Designing an antibody Fv against a TRAM domain-containing protein

The starting design was an antibody Fv that settled into no reliable predicted position on its target, a TRAM domain-containing protein from unclassified Halobacteriales. All structures and outcomes here came from computer prediction, and none from a laboratory measurement.

Target: MSLTERGATNTADANTEAGAETYRVVDAMDETGRMTVRAADGTSYTVVGTADRRISERLTDRAPGATVRLELSPAPSGTGYVVGRVLPGGLPAL

Starting design: VH: EVQLLESGGGLVQPGGSLRLSCAASGFTFSDNAMSWVRQAPGKGLEWVSAISGRGGTTYYADSVKGRFTISRDNSKNTLYLQMNSLRAEDTAVYYCAKDNKLLGAITFWGQGTLVTVSS VL: DIVMTQSPDSLAVSLGERATINCKSSQSLSESSDGSNYVAWYQQKPGQPPKLLIYWNKRRASGVPDRFSGSGSGTDFTLTISSLQAEDVAVYYCQQDYNNRLTFGQGTKVEIK

A model of the two together, with the target as the first chain:
Amino acid sequence: MSLTERGATNTADANTEAGAETYRVVDAMDETGRMTVRAADGTSYTVVGTADRRISERLTDRAPGATVRLELSPAPSGTGYVVGRVLPGGLPAL
Amino acid sequence: EVQLLESGGGLVQPGGSLRLSCAASGFTFSDNAMSWVRQAPGKGLEWVSAISGRGGTTYYADSVKGRFTISRDNSKNTLYLQMNSLRAEDTAVYYCAKDNKLLGAITFWGQGTLVTVSS
Amino acid sequence: DIVMTQSPDSLAVSLGERATINCKSSQSLSESSDGSNYVAWYQQKPGQPPKLLIYWNKRRASGVPDRFSGSGSGTDFTLTISSLQAEDVAVYYCQQDYNNRLTFGQGTKVEIK
Repeated sequence: MSLTERGATNTADANTEAGAETYRVVDAMDETGRMTVRAADGTSYTVVGTADRRISERLTDRAPGATVRLELSPAPSGTGYVVGRVLPGGLPAL
Repeated sequence: EVQLLESGGGLVQPGGSLRLSCAASGFTFSDNAMSWVRQAPGKGLEWVSAISGRGGTTYYADSVKGRFTISRDNSKNTLYLQMNSLRAEDTAVYYCAKDNKLLGAITFWGQGTLVTVSS
Repeated sequence: DIVMTQSPDSLAVSLGERATINCKSSQSLSESSDGSNYVAWYQQKPGQPPKLLIYWNKRRASGVPDRFSGSGSGTDFTLTISSLQAEDVAVYYCQQDYNNRLTFGQGTKVEIK
């Protein structure tokens, strides 16, 4: 329901291949595998799935406020986003 | 070199309207959230409004909600603030602000434009 | 909204001495895994726009002298100027961005004693 008000409108093919982005975790991954991340531009993305279970396992331990580098694409359902990769790097903390 | 140049300030009567503009250059405008922050003469900083890089999400301080509208035109690298139903307490210098949501901080401030609301 | 309350409202410090400005949030602010917080500090000199000094509570912005440092956690955050210089006379503001609704402290004026 709230996902329809998100600012991200990119097509999966064009924007998925543009490169990874850095996000801040807003809501940690819950027991259903959902999490919320925020881009540098302030846009929030609801993650509703991952490409495989290893990605999901790497993301479950990321606390709110952590930075992650992800490749996101729109979910096939049309609601929310799927993490295709978790990449090294990101903004330094200190 | 990052530049933010505000314009559109001036004298307006209570109940009037004014539109502020901020021309941005030296960075990828659409990759950045933008904020307006105001400062009444001799007073502290007050955040007014923010907009996401793609423009899909907007936020307002309670003191301006319903009267002010933030917007952006990414093809023109320009941020706007439409101010309606202006009140004397809206008198302030209005700063355009480059707002980095990964840092949680405003990394660059314009020089500001003065809005004076008085009869 | 998260209220940020600074103390003191003004501070007079001798050249070369330590200046300490406190900022208290109305609710506890979460830490990232590396101990940082989404708290920033700004310096504003008369007639100028504010300038970013510190972000992530502890990280100095580019070009900021190392006499400026940030610290704290939970509800209590501090900006320290280890050896006050004449050019540090300004008003200092803390700020949070935990909910995209930025809030600033009311400001602390720092003067030479």

HC and LC mark the binder's heavy and light chains, and residues without either label belong to the target. Numbering runs sequentially along each chain. Each design was made from, and compared with, the best one so far, called the parent.

Design 1 put glutamate in place of LC Tyr98 in CDR-L3, whose contacts were unknown given the uncertain starting pose. Computed binding went up sharply, and this design became the parent. The glutamate formed a salt bridge with target Arg24, on a strand. Pairing opposite charges probably helped fix the Fv at one site.

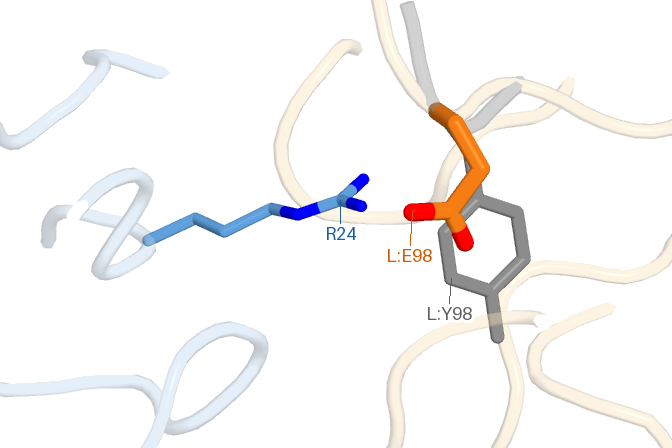
Glutamate (orange) in place of LC Tyr98 (gray), with target Arg24 (blue). Dashes in these pictures mark polar contacts in a single prediction; the text goes by what most predictions agree on, which may be fewer bonds.

Design 2 had proline in place of LC Asn100, a CDR-L3 residue that hydrogen-bonded to and lay against target Arg38. Computed binding hardly moved, so the parent stayed. Proline only grazed Arg38, while HC Ala33 gained a backbone hydrogen bond with Asp41. The asparagine's bond seemed dispensable.

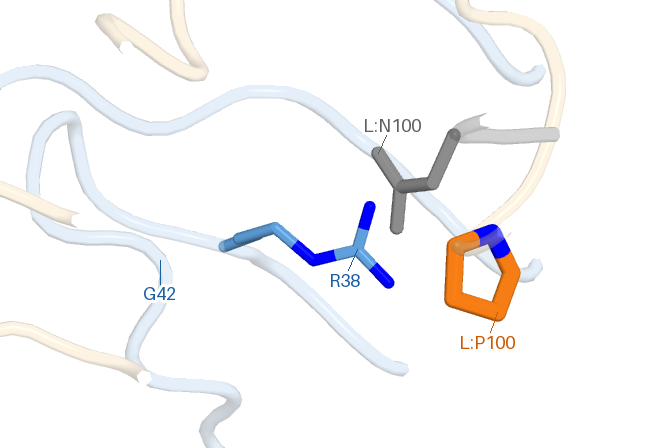
Proline in place of LC Asn100, with target Arg38 and Gly42.

Design 3 placed proline in CDR-H2, in place of HC Arg54, whose backbone hydrogen-bonded to Asp41 in a target loop. The prediction was essentially unchanged, and the replacement was not kept. Proline, which has no backbone NH to donate, merely brushed Asp41 and Thr43, and neighboring HC Gly53 also lost a bond to Asp41. These bonds apparently contributed little in this parent.

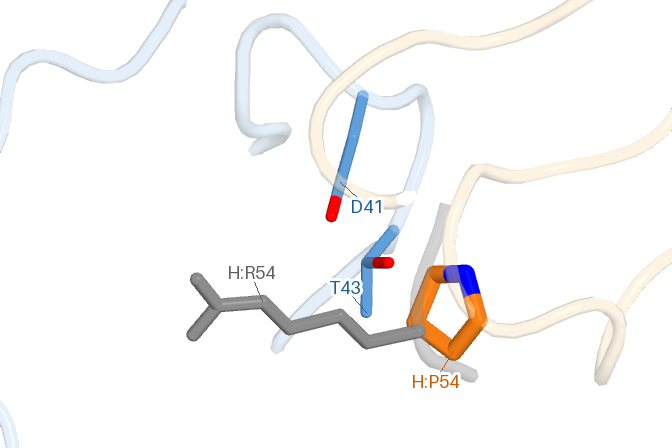
Proline in place of HC Arg54, with target Asp41 and Thr43.

Design 4 used glycine in place of HC Lys101 in CDR-H3. The lysine had rested on target Ala40 and Gly42, sharing a backbone hydrogen bond with Ala40. A large predicted loss followed, and the lysine stayed. Glycine kept that bond and added one to Arg38, and LC Asp97 gained salt bridges with Arg24 and Arg38. The side-chain packing was gone, however, and glycine may also have loosened the loop.

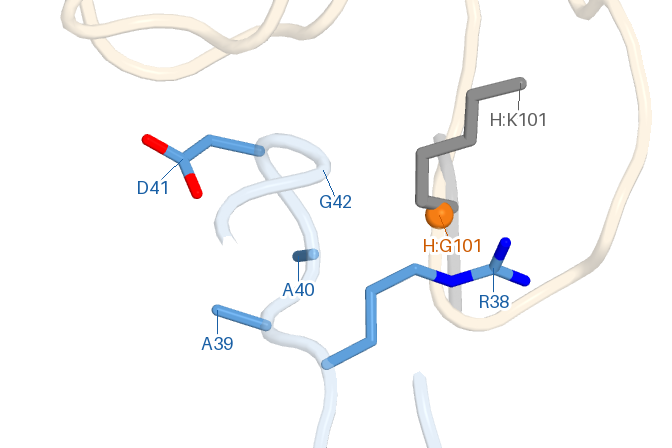
Glycine in place of HC Lys101, with target Arg38, Ala40 and Gly42.

Design 5 carried methionine in place of HC Leu102, the CDR-H3 residue nestled against target Thr22, Tyr23, Arg24, Ala39 and Ala40. Computed binding went down steeply, and leucine was retained. Methionine touched the same residues and also reached Thr67 and Pro92, while HC Gly53 and HC Arg54 lost backbone bonds to Asp41. Its broader contact did not explain the loss; perhaps the compact, branched leucine fitted the spot more snugly.

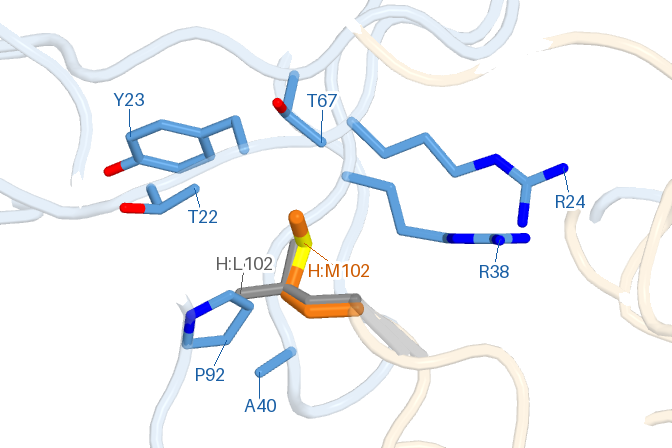
Methionine in place of HC Leu102, with target Thr22, Tyr23, Arg24, Ala40, Thr67 and Pro92.

Design 6 combined alanine in place of HC Asn32 in CDR-H1 with arginine in place of HC Gly53 in CDR-H2. The asparagine had skimmed target Asp41, and the glycine had hydrogen-bonded to it through the backbone. The pair gave a large predicted loss and was dropped. Alanine made no lasting contact. Arginine formed salt bridges with Glu21 and Asp41, but the backbone-to-backbone bond at its position vanished, as did the bond from HC Arg54 to Asp41. A bulky residue may have disturbed this close approach, though neither replacement was tested alone.

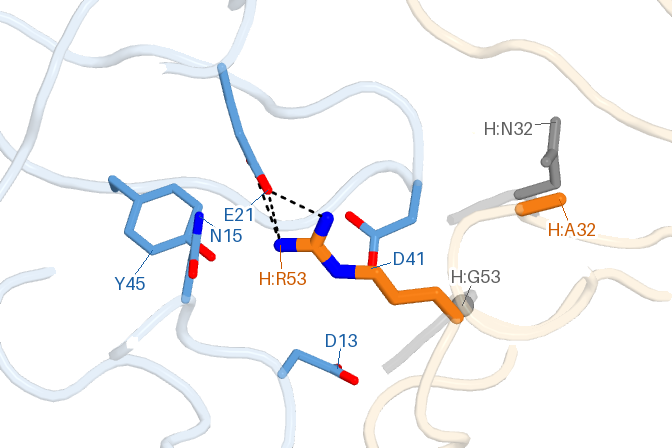
Arginine in place of HC Gly53 and alanine in place of HC Asn32, with target Glu21, Asp41 and Tyr45.

Design 7 introduced glutamate in place of HC Gly55, a CDR-H2 residue with no consistent target contact. Computed binding went up, making this the new parent. The glutamate leaned on target Thr43, and adjacent HC Arg54 gained a salt bridge with Glu21 and packing on Asp41. Part of the benefit probably came from positioning that arginine between acidic partners.

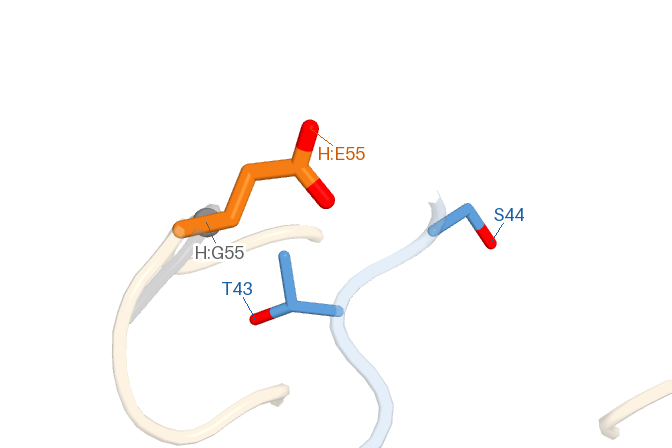
Glutamate in place of HC Gly55, with target Thr43 and Ser44.

Design 8 had leucine in place of HC Ala33 in CDR-H1. The alanine had sat against target Asp41, their backbones hydrogen-bonded. The result was a predicted loss, and the parent stood. Leucine still touched Asp41 but lacked the bond, and new polar contacts elsewhere with Arg24 and Gly42 did not compensate. With these neighbors, the larger side chain may have held the backbones apart.

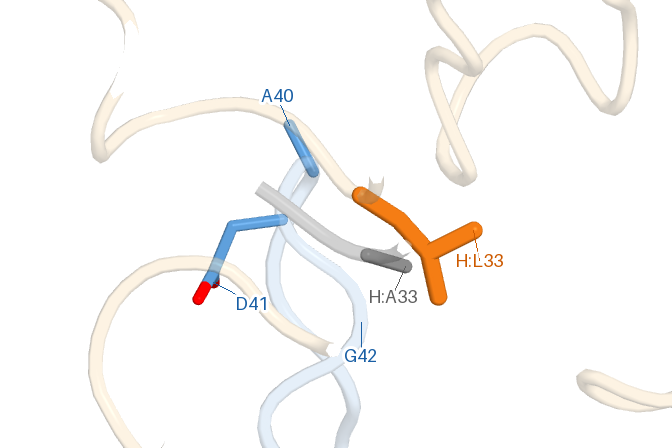
Leucine in place of HC Ala33, with target Ala40, Asp41 and Gly42.

Design 9 tried leucine in place of LC Asn100, which hydrogen-bonded to and rested on target Arg38. Computed binding held about level, leaving the parent in place. Leucine gave up the bond but still lay against the arginine. Together with the proline result, this suggested a tolerant position.

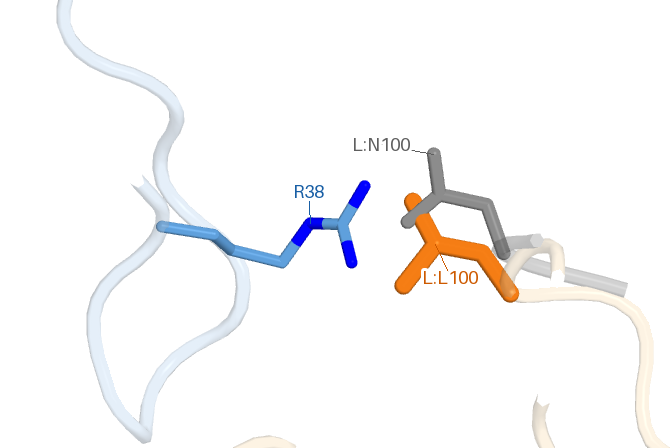
Leucine in place of LC Asn100, with target Arg38.

Design 10 altered CDR-L1, with alanine in place of LC Ser30, leucine in place of LC Glu31 and leucine in place of LC Tyr38. The serine and glutamate had lightly touched the target around Pro64 and Gly65. The tyrosine had covered Arg24 and Gly65 and hydrogen-bonded to the Gly65 backbone. Computed binding went down, and none was carried forward. LC Ala30 grazed Pro64, LC Leu31 packed on Val26, Pro64 and Gly65, and LC Leu38 kept only Arg24. LC Ser33 also lost its bonds to Thr67. Trading polar anchors for nonpolar contact may have been costly, though no single replacement could be blamed.

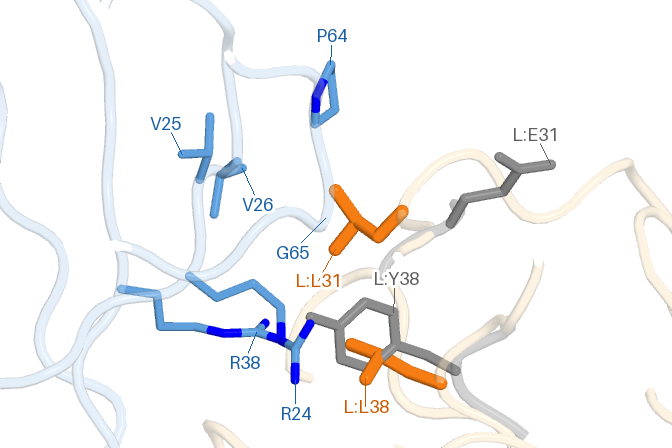
Leucines in place of LC Glu31 and LC Tyr38, with target Arg24, Val26, Pro64 and Gly65.

Design 11 put phenylalanine in place of HC Lys101, the residue lying on target Ala40 and Gly42 and bonded to the Ala40 backbone. This brought a predicted loss, so the parent was unchanged. Phenylalanine preserved those contacts, packed on Arg38 and added a backbone bond to Arg24. The contacts offered no clear reason for the decline.

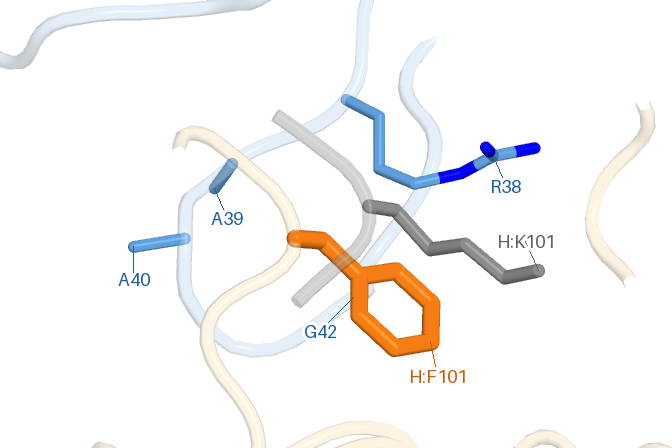
Phenylalanine in place of HC Lys101, with target Arg38, Ala40 and Gly42.

Design 12 paired phenylalanine in place of HC Leu103 in CDR-H3 with tyrosine in place of LC Ser32 in CDR-L1. The leucine had rested on target Pro92, and the serine had just reached Gly65. Computed binding went down, and both were set aside. The phenylalanine met Leu91 and Leu94 and the tyrosine met Pro64 and Gly65, but the pose shifted. Contacts with Asp41, Gly42 and Thr67 were lost, and HC Asp31 came near the like-charged Glu21. Either ring, or both, may have displaced the Fv.

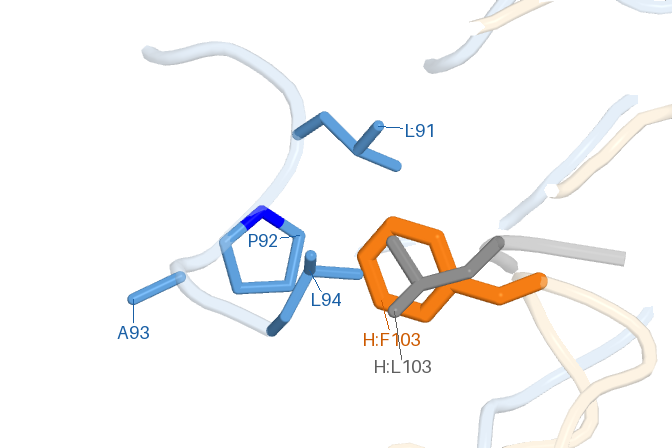
Phenylalanine in place of HC Leu103, with target Leu91, Pro92, Ala93 and Leu94.

Design 13 brought together leucine in place of HC Ala33, phenylalanine in place of HC Lys101 and leucine in place of LC Asn100. The old residues had touched target Asp41, Ala40 with Gly42, and Arg38, respectively. The combination produced a predicted gain and became the parent, although singly these replacements had given losses or no change. HC Leu33 again packed on Asp41 without the backbone bond. HC Phe101 kept its backbone bonds to Arg24 and Ala40 but now lay across Arg24, Val26, Arg38 and Ala40, while LC Leu100 covered Arg38 and Gly42. LC Asn99 gained a hydrogen bond to Arg38. The side chains seemed to fit cooperatively, with the ring settling toward Val26 as the LC leucine took over Gly42.

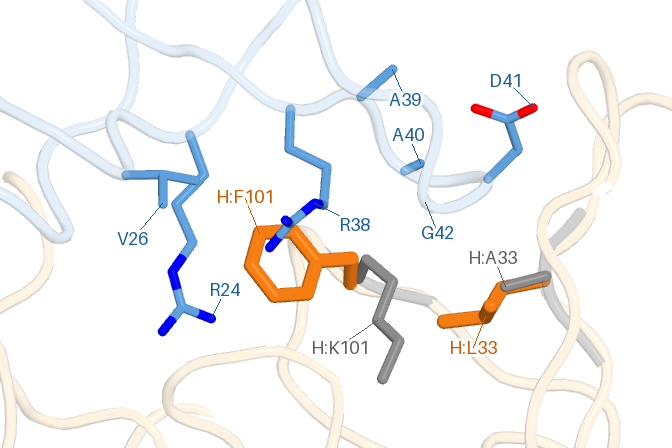
Phenylalanine in place of HC Lys101 and leucine in place of HC Ala33, with target Arg24, Val26, Arg38, Ala40 and Asp41.

Design 14 had lysine in place of HC Asp31 in CDR-H1 and tyrosine in place of HC Leu103. The aspartate had grazed target Asp41, and the leucine had packed on Pro92 and Leu94. Computed binding went up, and both were carried forward. Lysine likewise only grazed Asp41. Tyrosine lay on Leu91 and Leu94 and hydrogen-bonded to the Pro92 backbone, while HC Leu102 reached Leu91 and LC Tyr55 bonded to the Leu94 backbone. A ring with a hydroxyl plausibly suited this nonpolar tail and its exposed backbone, but removing a negative charge near Asp41 could also have helped.

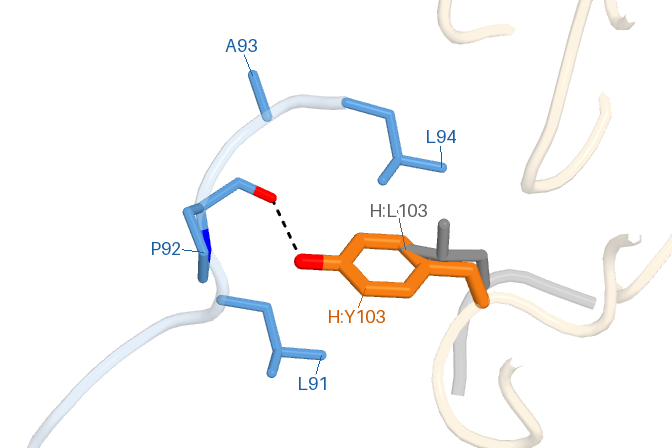
Tyrosine in place of HC Leu103, with target Leu91, Pro92, Ala93 and Leu94.

Design 15 used aspartate in place of HC Tyr103, which contacted target Leu91, Pro92 and Leu94. Down went computed binding, and the tyrosine stayed. Aspartate made no stable contact, the pose moved, and HC Asn100 and HC Leu102 lost packing as well. A short, charged side chain was probably a poor match for the target's leucines.

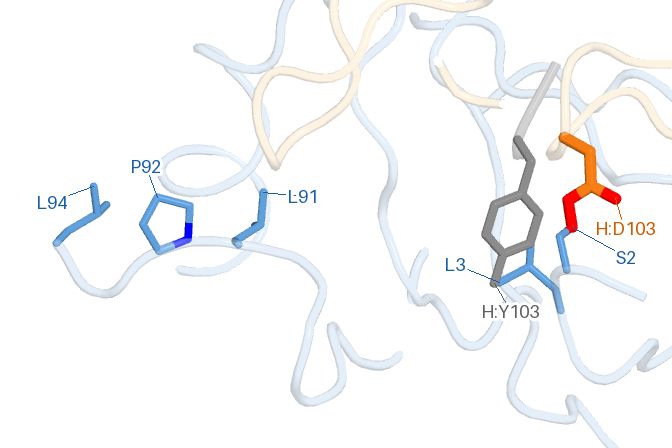
Aspartate in place of HC Tyr103, with target Leu91, Pro92 and Leu94.

Design 16 combined glutamate in place of HC Ser52 in CDR-H2, aspartate in place of framework LC Tyr55 and tyrosine in place of LC Ala61 in CDR-L2. The serine had rested on target Gly42, the tyrosine had packed on and hydrogen-bonded to Leu94, and the alanine had brushed Leu94. The predicted loss was large, and the parent remained. Glutamate formed a salt bridge with Arg38 and touched Gly42 and Thr43, but neither new LC residue held the target, and HC Leu102 and HC Thr107 lost Leu91 and Leu94, respectively. Releasing the tail was a likely cause, although the replacements were not separated.

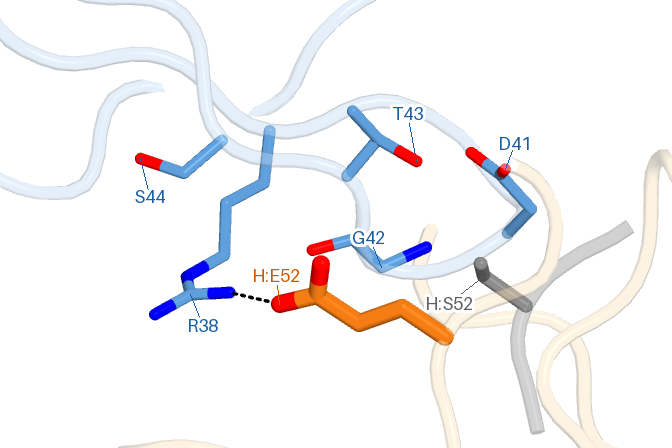
Glutamate in place of HC Ser52, with target Arg38, Gly42 and Thr43.

Design 17 put glutamine in place of HC Ser52, which sat against target Gly42. Computed binding was about the same, and serine was kept. Glutamine added a hydrogen bond to the Gly42 backbone, while LC Glu98 lost its backbone bond to Arg24. The position evidently had room for a longer neutral side chain.

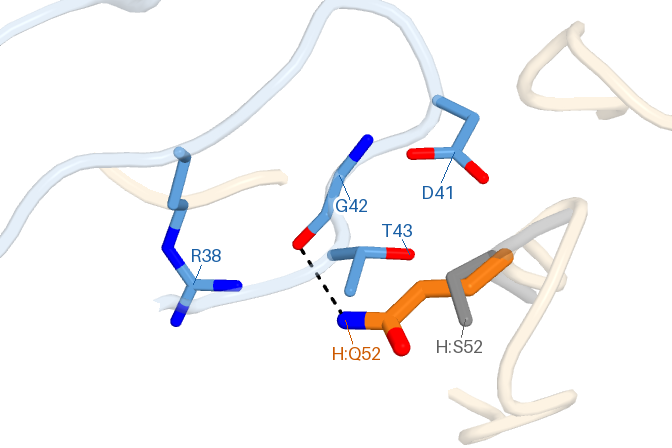
Glutamine in place of HC Ser52, with target Arg38, Asp41, Gly42 and Thr43.

The best overall was design 14, with a confidently predicted interface and computed binding far above the start. It carried HC Lys31, Leu33, Glu55, Phe101 and Tyr103, and LC Glu98 and Leu100.

Final design: VH: EVQLLESGGGLVQPGGSLRLSCAASGFTFSKNLMSWVRQAPGKGLEWVSAISGREGTTYYADSVKGRFTISRDNSKNTLYLQMNSLRAEDTAVYYCAKDNFLYGAITFWGQGTLVTVSS VL: DIVMTQSPDSLAVSLGERATINCKSSQSLSESSDGSNYVAWYQQKPGQPPKLLIYWNKRRASGVPDRFSGSGSGTDFTLTISSLQAEDVAVYYCQQDENLRLTFGQGTKVEIK

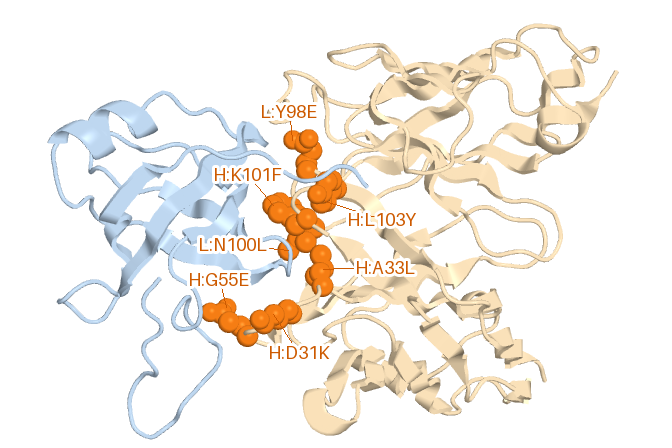
The final complex, with the target pale blue, the binder pale orange and side chains that differ from the start as orange spheres.

The predictions favored an interface centered on CDR-H3. HC Leu102 supplied a branched nonpolar side chain against target Thr22 to Arg24, Ala39 and Ala40. HC Phe101 laid a ring across Arg24, Val26 and Arg38, but was favored only together with HC Leu33 and LC Leu100. At the target's tail, Leu91 to Leu94, the preferred side chains could both pack and hydrogen-bond to backbone, as HC Tyr103 and LC Tyr55 did.

Around this center, the predictions favored polar anchors. HC Gly53 approached the Asp41 backbone, and HC Arg54, beside HC Glu55, paired with Glu21 and Asp41. LC Tyr38 and LC Ser33 bonded to Gly65 and Thr67. Glutamate at LC 98 was favored near Arg24, although its final contact ran through the backbone instead of the early salt bridge.

The predictions disfavored glycine at HC 101, methionine at HC 102 and aspartate facing the tail, along with combinations that enlarged HC Gly53 or removed LC Tyr38 or LC Tyr55. New salt bridges often accompanied predicted losses, so they were best pursued only while the central packing and the hold on the tail stayed intact.